Student: A tryptophan on a strand of the immunity protein Imm1, from Pirellulaceae, lies where two loops of this nanobody meet the target. What does the interface around it look like?

The target sequence is: MLKLQSIQDFHDVSDASELAGLLERLIAPDGTGAFWLHRDGECELALFLNGRRAAVYRSTDGSWSSTPHASDDDCEQFRLENGQIDDFPLSQCVPTADGIAAFLATARTGQLSGNIAWD

The starting nanobody is: QVQLQESGGGLVQAGGSLRLSCAASGGKGSIRTMAWFRQAPGKAREFAAGIITFLGKTDYEDSVKGRFTISRDNAKNTMYLQMNSLKPEDTAVYYCAADRKKNPGPIGDEDYYDYWGKGTQVTVSS

The predicted pose of the binder on its target:
Amino acid sequence: MLKLQSIQDFHDVSDASELAGLLERLIAPDGTGAFWLHRDGECELALFLNGRRAAVYRSTDGSWSSTPHASDDDCEQFRLENGQIDDFPLSQCVPTADGIAAFLATARTGQLSGNIAWD
Amino acid sequence: QVQLQESGGGLVQAGGSLRLSCAASGGKGSIRTMAWFRQAPGKAREFAAGIITFLGKTDYEDSVKGRFTISRDNAKNTMYLQMNSLKPEDTAVYYCAADRKKNPGPIGDEDYYDYWGKGTQVTVSS
Repeated sequence: MLKLQSIQDFHDVSDASELAGLLERLIAPDGTGAFWLHRDGECELALFLNGRRAAVYRSTDGSWSSTPHASDDDCEQFRLENGQIDDFPLSQCVPTADGIAAFLATARTGQLSGNIAWD
Repeated sequence: QVQLQESGGGLVQAGGSLRLSCAASGGKGSIRTMAWFRQAPGKAREFAAGIITFLGKTDYEDSVKGRFTISRDNAKNTMYLQMNSLKPEDTAVYYCAADRKKNPGPIGDEDYYDYWGKGTQVTVSS
């Protein structure tokens, strides 16, 4: 039912409570990672980490993590699958710990987390 | 100021293969959605294949499923269309299209895309 996709692999998850421990093991020592949470074969939530910031996306409604008033033009780079690097603007990035917490809380409750702004 | 350049078109016999490339340059930020459209002589331009980059999610027009594969380069902002088992009906000018809106839109709708290449001719002979 639930699967967490990392850059290299898929991981079966029996429920969302397992995600925190799994992320702790899968995030690289330099704080980087990319993760897609799948429910019944469909991606519903994504977390991107570049060691400086995080970005979070919920695909079911198109919501992104948000830092209001941050630049839409200045970007941070994130490494995704197959070594692909994508840029996300600072306005879509949040502090790393806040992004991880937002991903976990949203996965657990099914509702956008309250610890960050969403856009 | 995203600029898209297609390459790899040409003449091939039915049953053959071609790989098209679309190199993206210019502009700020990542391209979020990329697609290939094609236009046969005297026909409207139609969607062939597309990819949502940050999800790795692909979509295909029914007549090309299983024969065409869209992908991205690890090292460059380049999209590929691998076309196998080509048929005369695949003869068309193939256009690369791209979009940078933060959220994916209707991938098969040509009005969704802001940036277009000039096209590359693919001709499949009997």

Tutor: Every structure here is a model, and every verdict on binding is a prediction from that model rather than a measurement. Numbering is sequential along each chain, with no antibody scheme.

That tryptophan is target W64. In the binder's CDR2, F54 rests against it and target F48, Y57 and F88, with L55 alongside. From CDR3, K102 and N103 also reach W64. In CDR1, S30 meets target D86 and D87, while R32 meets F88 and Q92. The framework adds R72, salt-bridged to target D86, and N74, beside target N82.

Student: The first round mutates the binder with G56K and N103L. G56 grazes target E81, and N103 hydrogen-bonds to target W64 and the G62 backbone. Is this variant predicted to bind less well than the start?

Tutor: Yes, far weaker binding is predicted. No reliable binding pose emerges. Leucine cannot make asparagine's side-chain hydrogen bonds, and lysine may crowd CDR2, so either could be responsible.

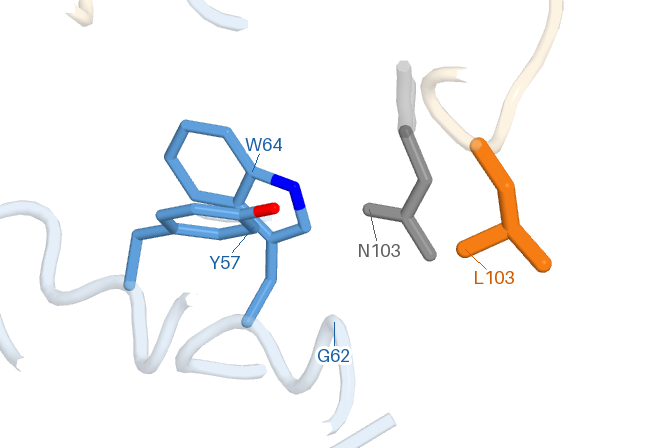
N103L is overlaid on the earlier pose, with the old side chain gray, the new one orange, and target Y57, G62 and W64 blue. Here and below, any dashes link polar atoms that lie close in one sampled model; only those that persist from model to model count as bonds in the text.

Student: Round two pairs G29I with R32L. G29 brushes target C75 and D87, while R32 lies against F88 and hydrogen-bonds to Q92. What is the predicted consequence for engagement?

Tutor: Probably much weaker engagement. The nanobody cannot be placed with confidence. Leucine lacks arginine's reach and polar tip, and isoleucine may restrict the loop, but their effects aren't separated.

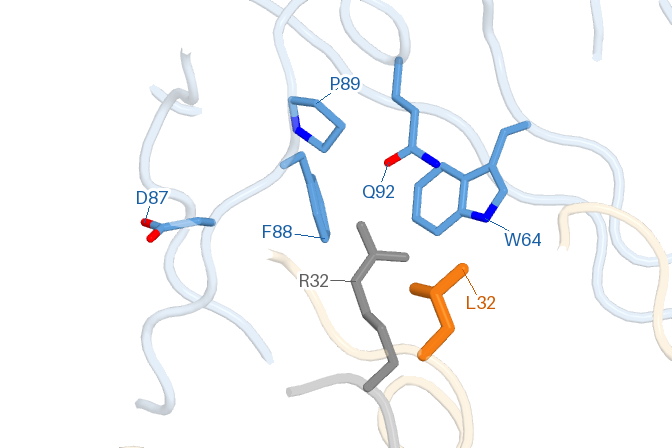
R32L is shown with target W64, D87, F88, P89 and Q92.

Student: L55 leans on target Y57, and G56 skims E81. Which way does predicted affinity move with L55Y and G56W?

Tutor: Sharply downward, in the prediction. There is no dependable pose to inspect, though two adjacent aromatic rings may be more than this part of CDR2 can accommodate.

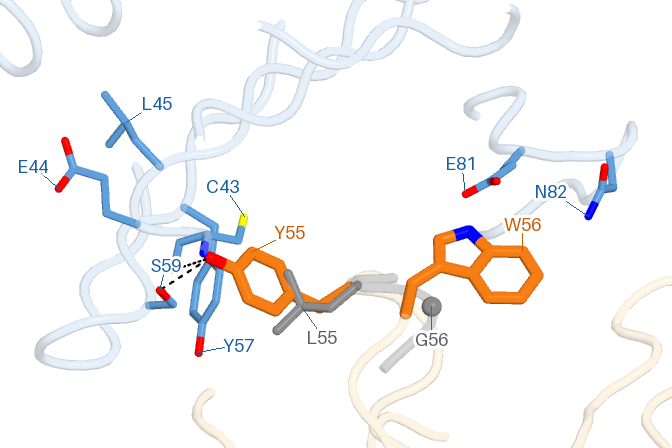
L55Y and G56W appear with target C43, Y57, S59 and E81.

Student: Next come M34L in CDR1 and D99S in CDR3, where neither original residue holds a steady target contact. Should we expect poorer binding?

Tutor: No, better binding is expected, and this becomes the current lead. Neither replacement steadily touches Imm1, so contacts don't explain the gain. One or both may help support the loops.

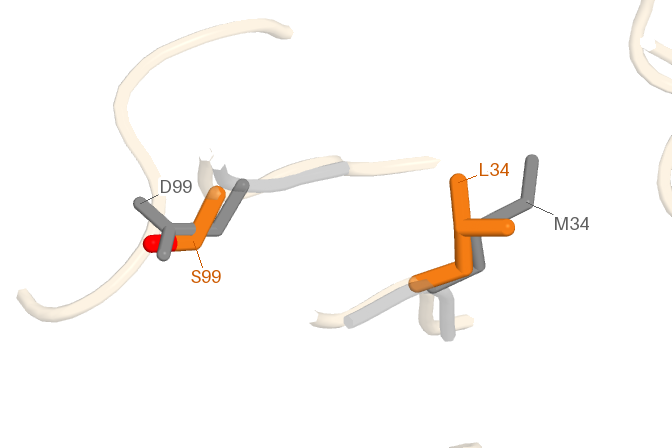
M34L and D99S are shown with no target residue close enough to draw.

Student: Round five adds K28V and S30T. K28 grazes target D73, and S30 sits against D87, hydrogen-bonding to its backbone. What do you predict for engagement?

Tutor: Probably stronger engagement, so both join the current lead. V28 has no steady contact and T30 only brushes D87. However, the G29 backbone and R32 now hydrogen-bond to the target's D87 backbone, and N74 to its E81 backbone. R32 loses its bond to target Q92, F54 its packing with F88, and R72 its packing with Q84. CDR1 may settle better along the target strand, though neither mutation can take sole credit.

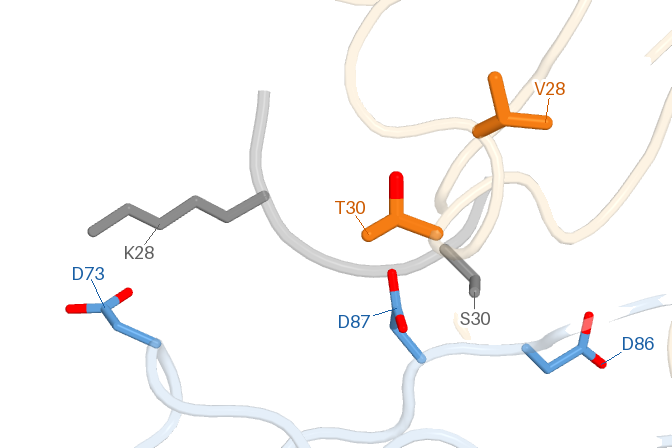
S30T and K28V appear with target D73, D86 and D87.

Student: R32 now touches target D87 and F88, and L55 still meets Y57. Where does affinity go with R32L and L55Q?

Tutor: Predicted affinity falls a long way, and no convincing complex forms. R32L is suspect for a second time, but putting polar glutamine against an aromatic ring could also cost something.

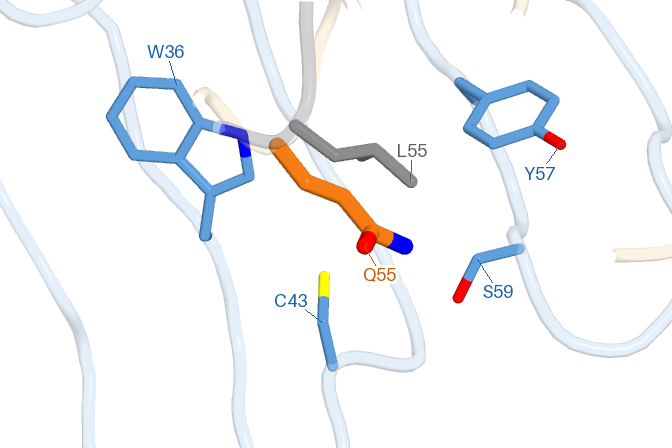
L55Q is drawn with target W36, C43, Y57 and S59.

Student: Round seven brings F54L and K102S. F54 nestles among target F48, Y57 and W64, with a backbone hydrogen bond to W36. K102 lies along W64, makes a backbone hydrogen bond to it, and salt-bridges to target D119. Is this expected to bind less well than the current lead?

Tutor: Yes, it is predicted to bind far less well, with no trustworthy pose. Leucine gives up the broad aromatic face, and serine has neither lysine's length nor its charge. Either loss might suffice.

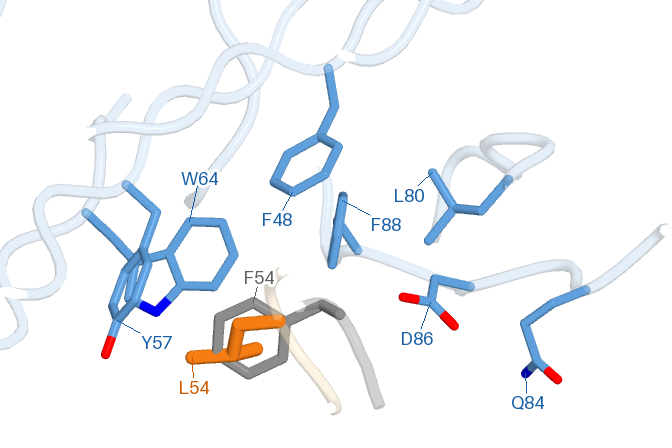
F54L is shown among target F48, Y57, W64, L80 and F88.

Student: G29 shares a backbone hydrogen bond with target D87, and R32 engages D87 and F88. Predict the consequence of G29S with R32S.

Tutor: Probably much weaker engagement, and the placement is uncertain. Serine is likely too short to do arginine's job, although losing the glycine may contribute.

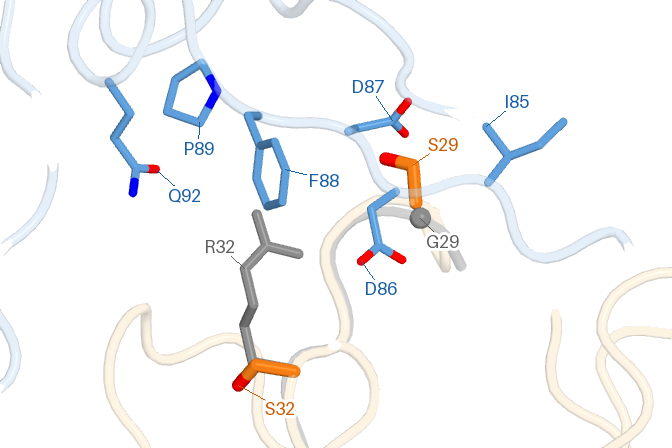
G29S and R32S are overlaid on the earlier pose beside target D86, D87, F88 and Q92.

Student: T53 makes a backbone hydrogen bond to target Q84, and G56 lightly touches E81. Which direction does affinity take with T53Y and G56H?

Tutor: Steeply downward, by prediction, again without a reliable pose. Each variant that enlarges G56 has fared badly, which suggests limited room or a need for glycine's flexibility, but each also carries another mutation.

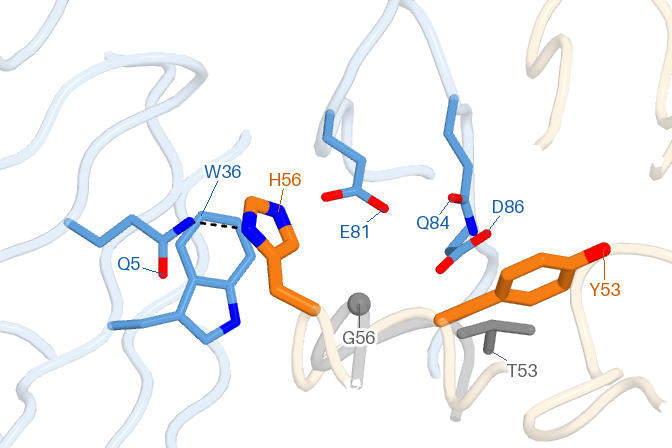
G56H and T53Y appear with target Q5, W36, E81, Q84 and D86.

Student: Round ten is G29Y alone, at the glycine whose backbone pairs with target D87. Is it predicted to bind less well than the current lead?

Tutor: Yes, far weaker binding is predicted. Yet Y29 keeps that bond and packs against target Q77, I85, D86 and D87. R32 regains target Q92, F54 regains F88, and R72 salt-bridges to D86, while R32 and N74 lose their bonds to the D87 and E81 backbones. The added contacts don't explain the result. Perhaps glycine permits a loop shape that tyrosine strains.

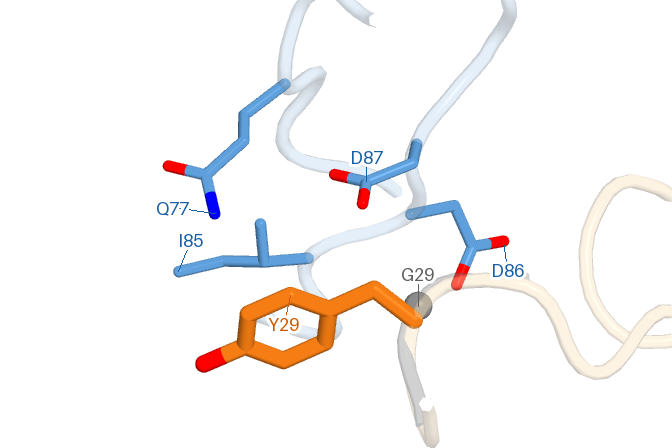
G29Y is drawn with target Q77, I85, D86 and D87.

Student: D109 in CDR3 has no lasting contact with Imm1. What is the forecast for D109S?

Tutor: Probably weaker engagement, though the drop is smaller than the earlier ones. Serine makes no steady contact either, and N74 loses its bond to the target's E81 backbone. Any cause seems indirect.

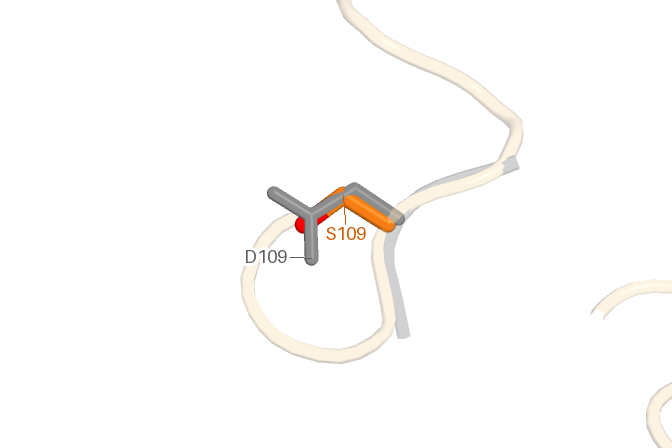
D109S is shown with no target residue within drawing range.

Student: F54 sits among target F48, Y57 and W64, and N103 bonds to G62 and W64. How does affinity move with F54L and N103F?

Tutor: Far downward, as modeled, with no credible pose. F54L now features in two large setbacks, but here phenylalanine also replaces a small hydrogen-bonding side chain, so the cause remains ambiguous.

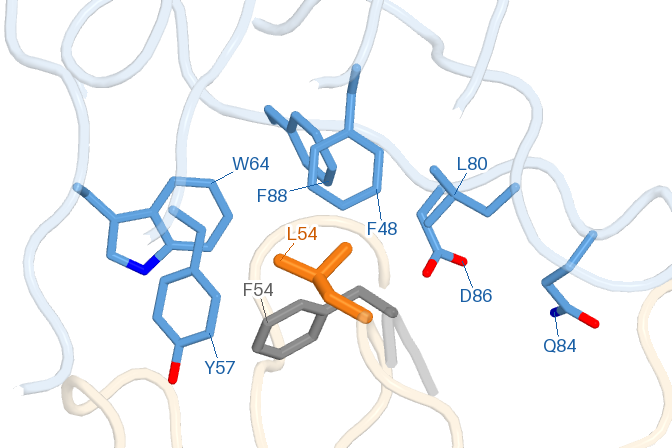
F54L appears with target F48, Y57, W64 and their neighbors.

Student: Round thirteen is Y112L, at a CDR3 residue without steady target contact. Is poorer binding expected than for the current lead?

Tutor: No, better binding is expected, and Y112L is carried forward. Leucine has no steady contact either, and N103 even loses its hydrogen bond to target W64. That bond therefore looks dispensable. The gain has no evident explanation in the contacts and may reflect how CDR3 folds.

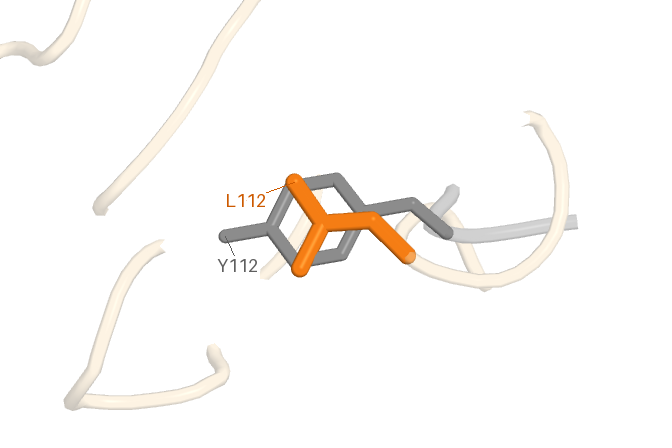
Y112L is shown with no target residue near enough to include.

Student: What do you predict for F54V alone, replacing the ring that lies against target F48, Y57 and W64?

Tutor: Probably much weaker engagement. The pose is no longer dependable, and this time position 54 is isolated. Short, branched valine likely cannot fill the space among those aromatic rings. Leucine could fall short in a similar way, which fits both F54L variants.

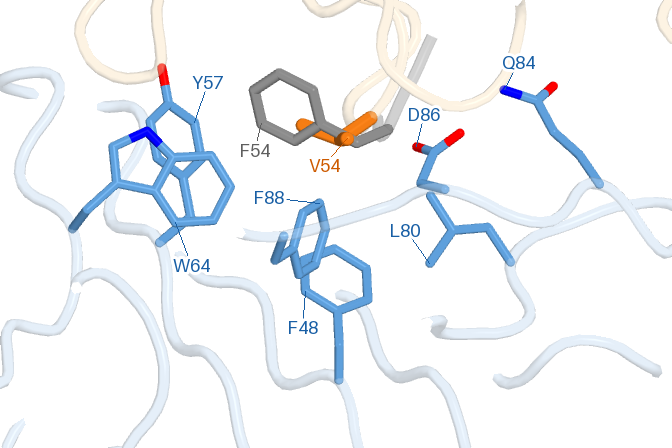
F54V is drawn among target F48, Y57, W64, L80 and F88.

Student: G29 bonds to the backbone of target D87, which T30 just brushes. Which way does affinity go with G29V and T30Q?

Tutor: Predicted affinity drops sharply. V29 loses the backbone bond and only grazes target C75, while Q30 lies against C75 and P89. T53 loses its bond to target Q84, and K102 its packing with Q92. As with G29Y, the contacts of R32 with target Q92, F54 with F88 and R72 with D86 return without rescuing the design. A side chain at position 29 may disturb the loop's fit, though T30Q could share the blame.

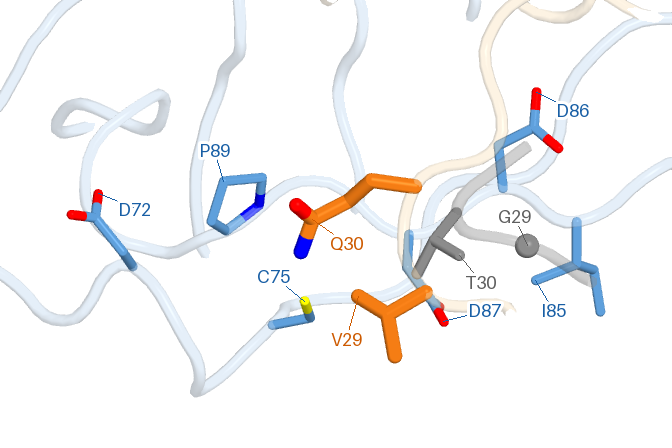
T30Q and G29V appear with target C75, D86, D87 and P89.

Student: Next are T30I and P104I. T30 skims target D87, and P104 in CDR3 skims Y57. Is this variant expected to bind less well?

Tutor: Yes, far weaker binding is expected. I30 packs against D87, I104 still only grazes Y57, and N103 stops packing against target G62. These small shifts hardly explain so large a drop. Proline may brace CDR3, or greasy isoleucine may sit poorly beside an aspartate.

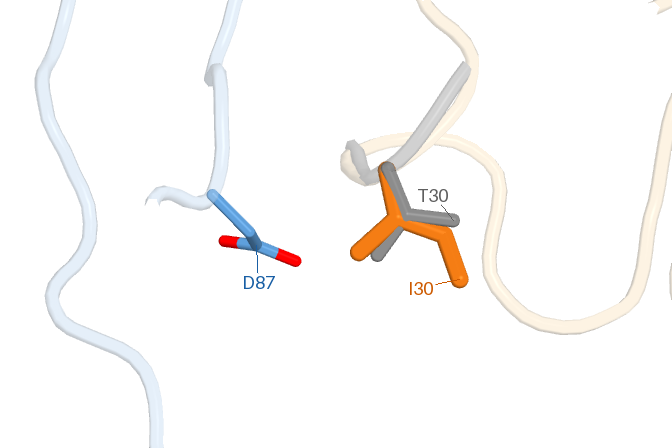
T30I is shown beside target D87.

Student: F54 contacts target F48, Y57 and W64, and L55 shares Y57. Predict the consequence of F54Y with L55V.

Tutor: Probably much weaker engagement, with no secure placement. Tyrosine keeps the ring, but its hydroxyl may not fit the cluster, and valine may not reach Y57. A close fit for phenylalanine would agree with every variant at position 54, although this pair doesn't isolate tyrosine.

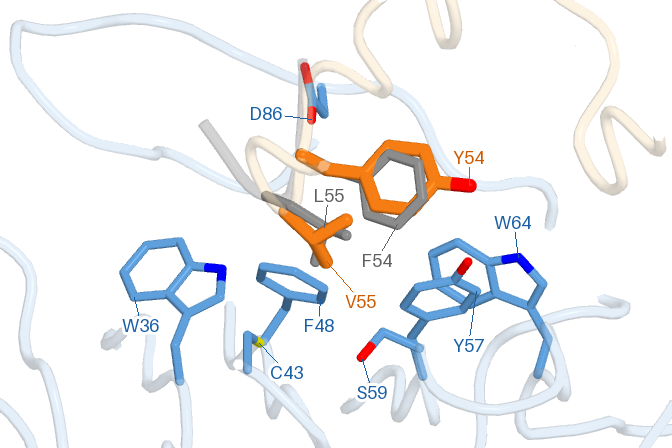
F54Y and L55V are drawn with target W36, F48, Y57 and W64.

Student: Which design comes out best overall?

Tutor: The one carrying K28V, S30T, M34L, D99S and Y112L. It is predicted to bind far better than the start, with a confidently modeled interface.

Its sequence is: QVQLQESGGGLVQAGGSLRLSCAASGGVGTIRTLAWFRQAPGKAREFAAGIITFLGKTDYEDSVKGRFTISRDNAKNTMYLQMNSLKPEDTAVYYCAASRKKNPGPIGDEDLYDYWGKGTQVTVSS

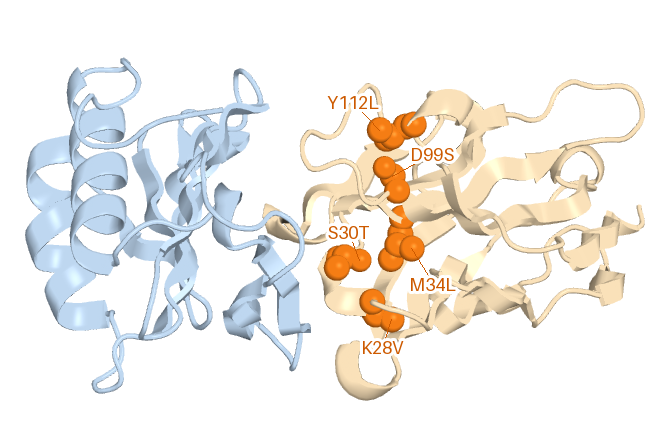
The final complex shows the target in pale blue and the binder in pale orange, with side chains that differ from the start as orange spheres.

Student: So what does Imm1 want from a binder?

Tutor: The predictions favor phenylalanine at binder position 54, set against target F48, Y57 and W64, and glycine at 29, where the backbone pairs with target D87. Single mutations support both choices.

They also favor keeping the surrounding residues, though that evidence comes from paired mutations. Long, polar R32 spans target D87 and F88, hydrophobic L55 covers Y57, and T53 offers a backbone bond to Q84. Long, positive K102 lies against target W64 and Q92 and pairs with D119, while small N103 rests on G62. The final model also has binder K57 salt-bridged to target E42, and R72 and N74 meeting Q84, but those positions are untested.

The modeled gains all come from positions with peripheral or no steady contact, although D109S shows that such positions can matter in either direction. The predictions argue against shrinking F54 or enlarging G29, even when that adds contacts, and more tentatively against shortening R32 or adding bulk around G56.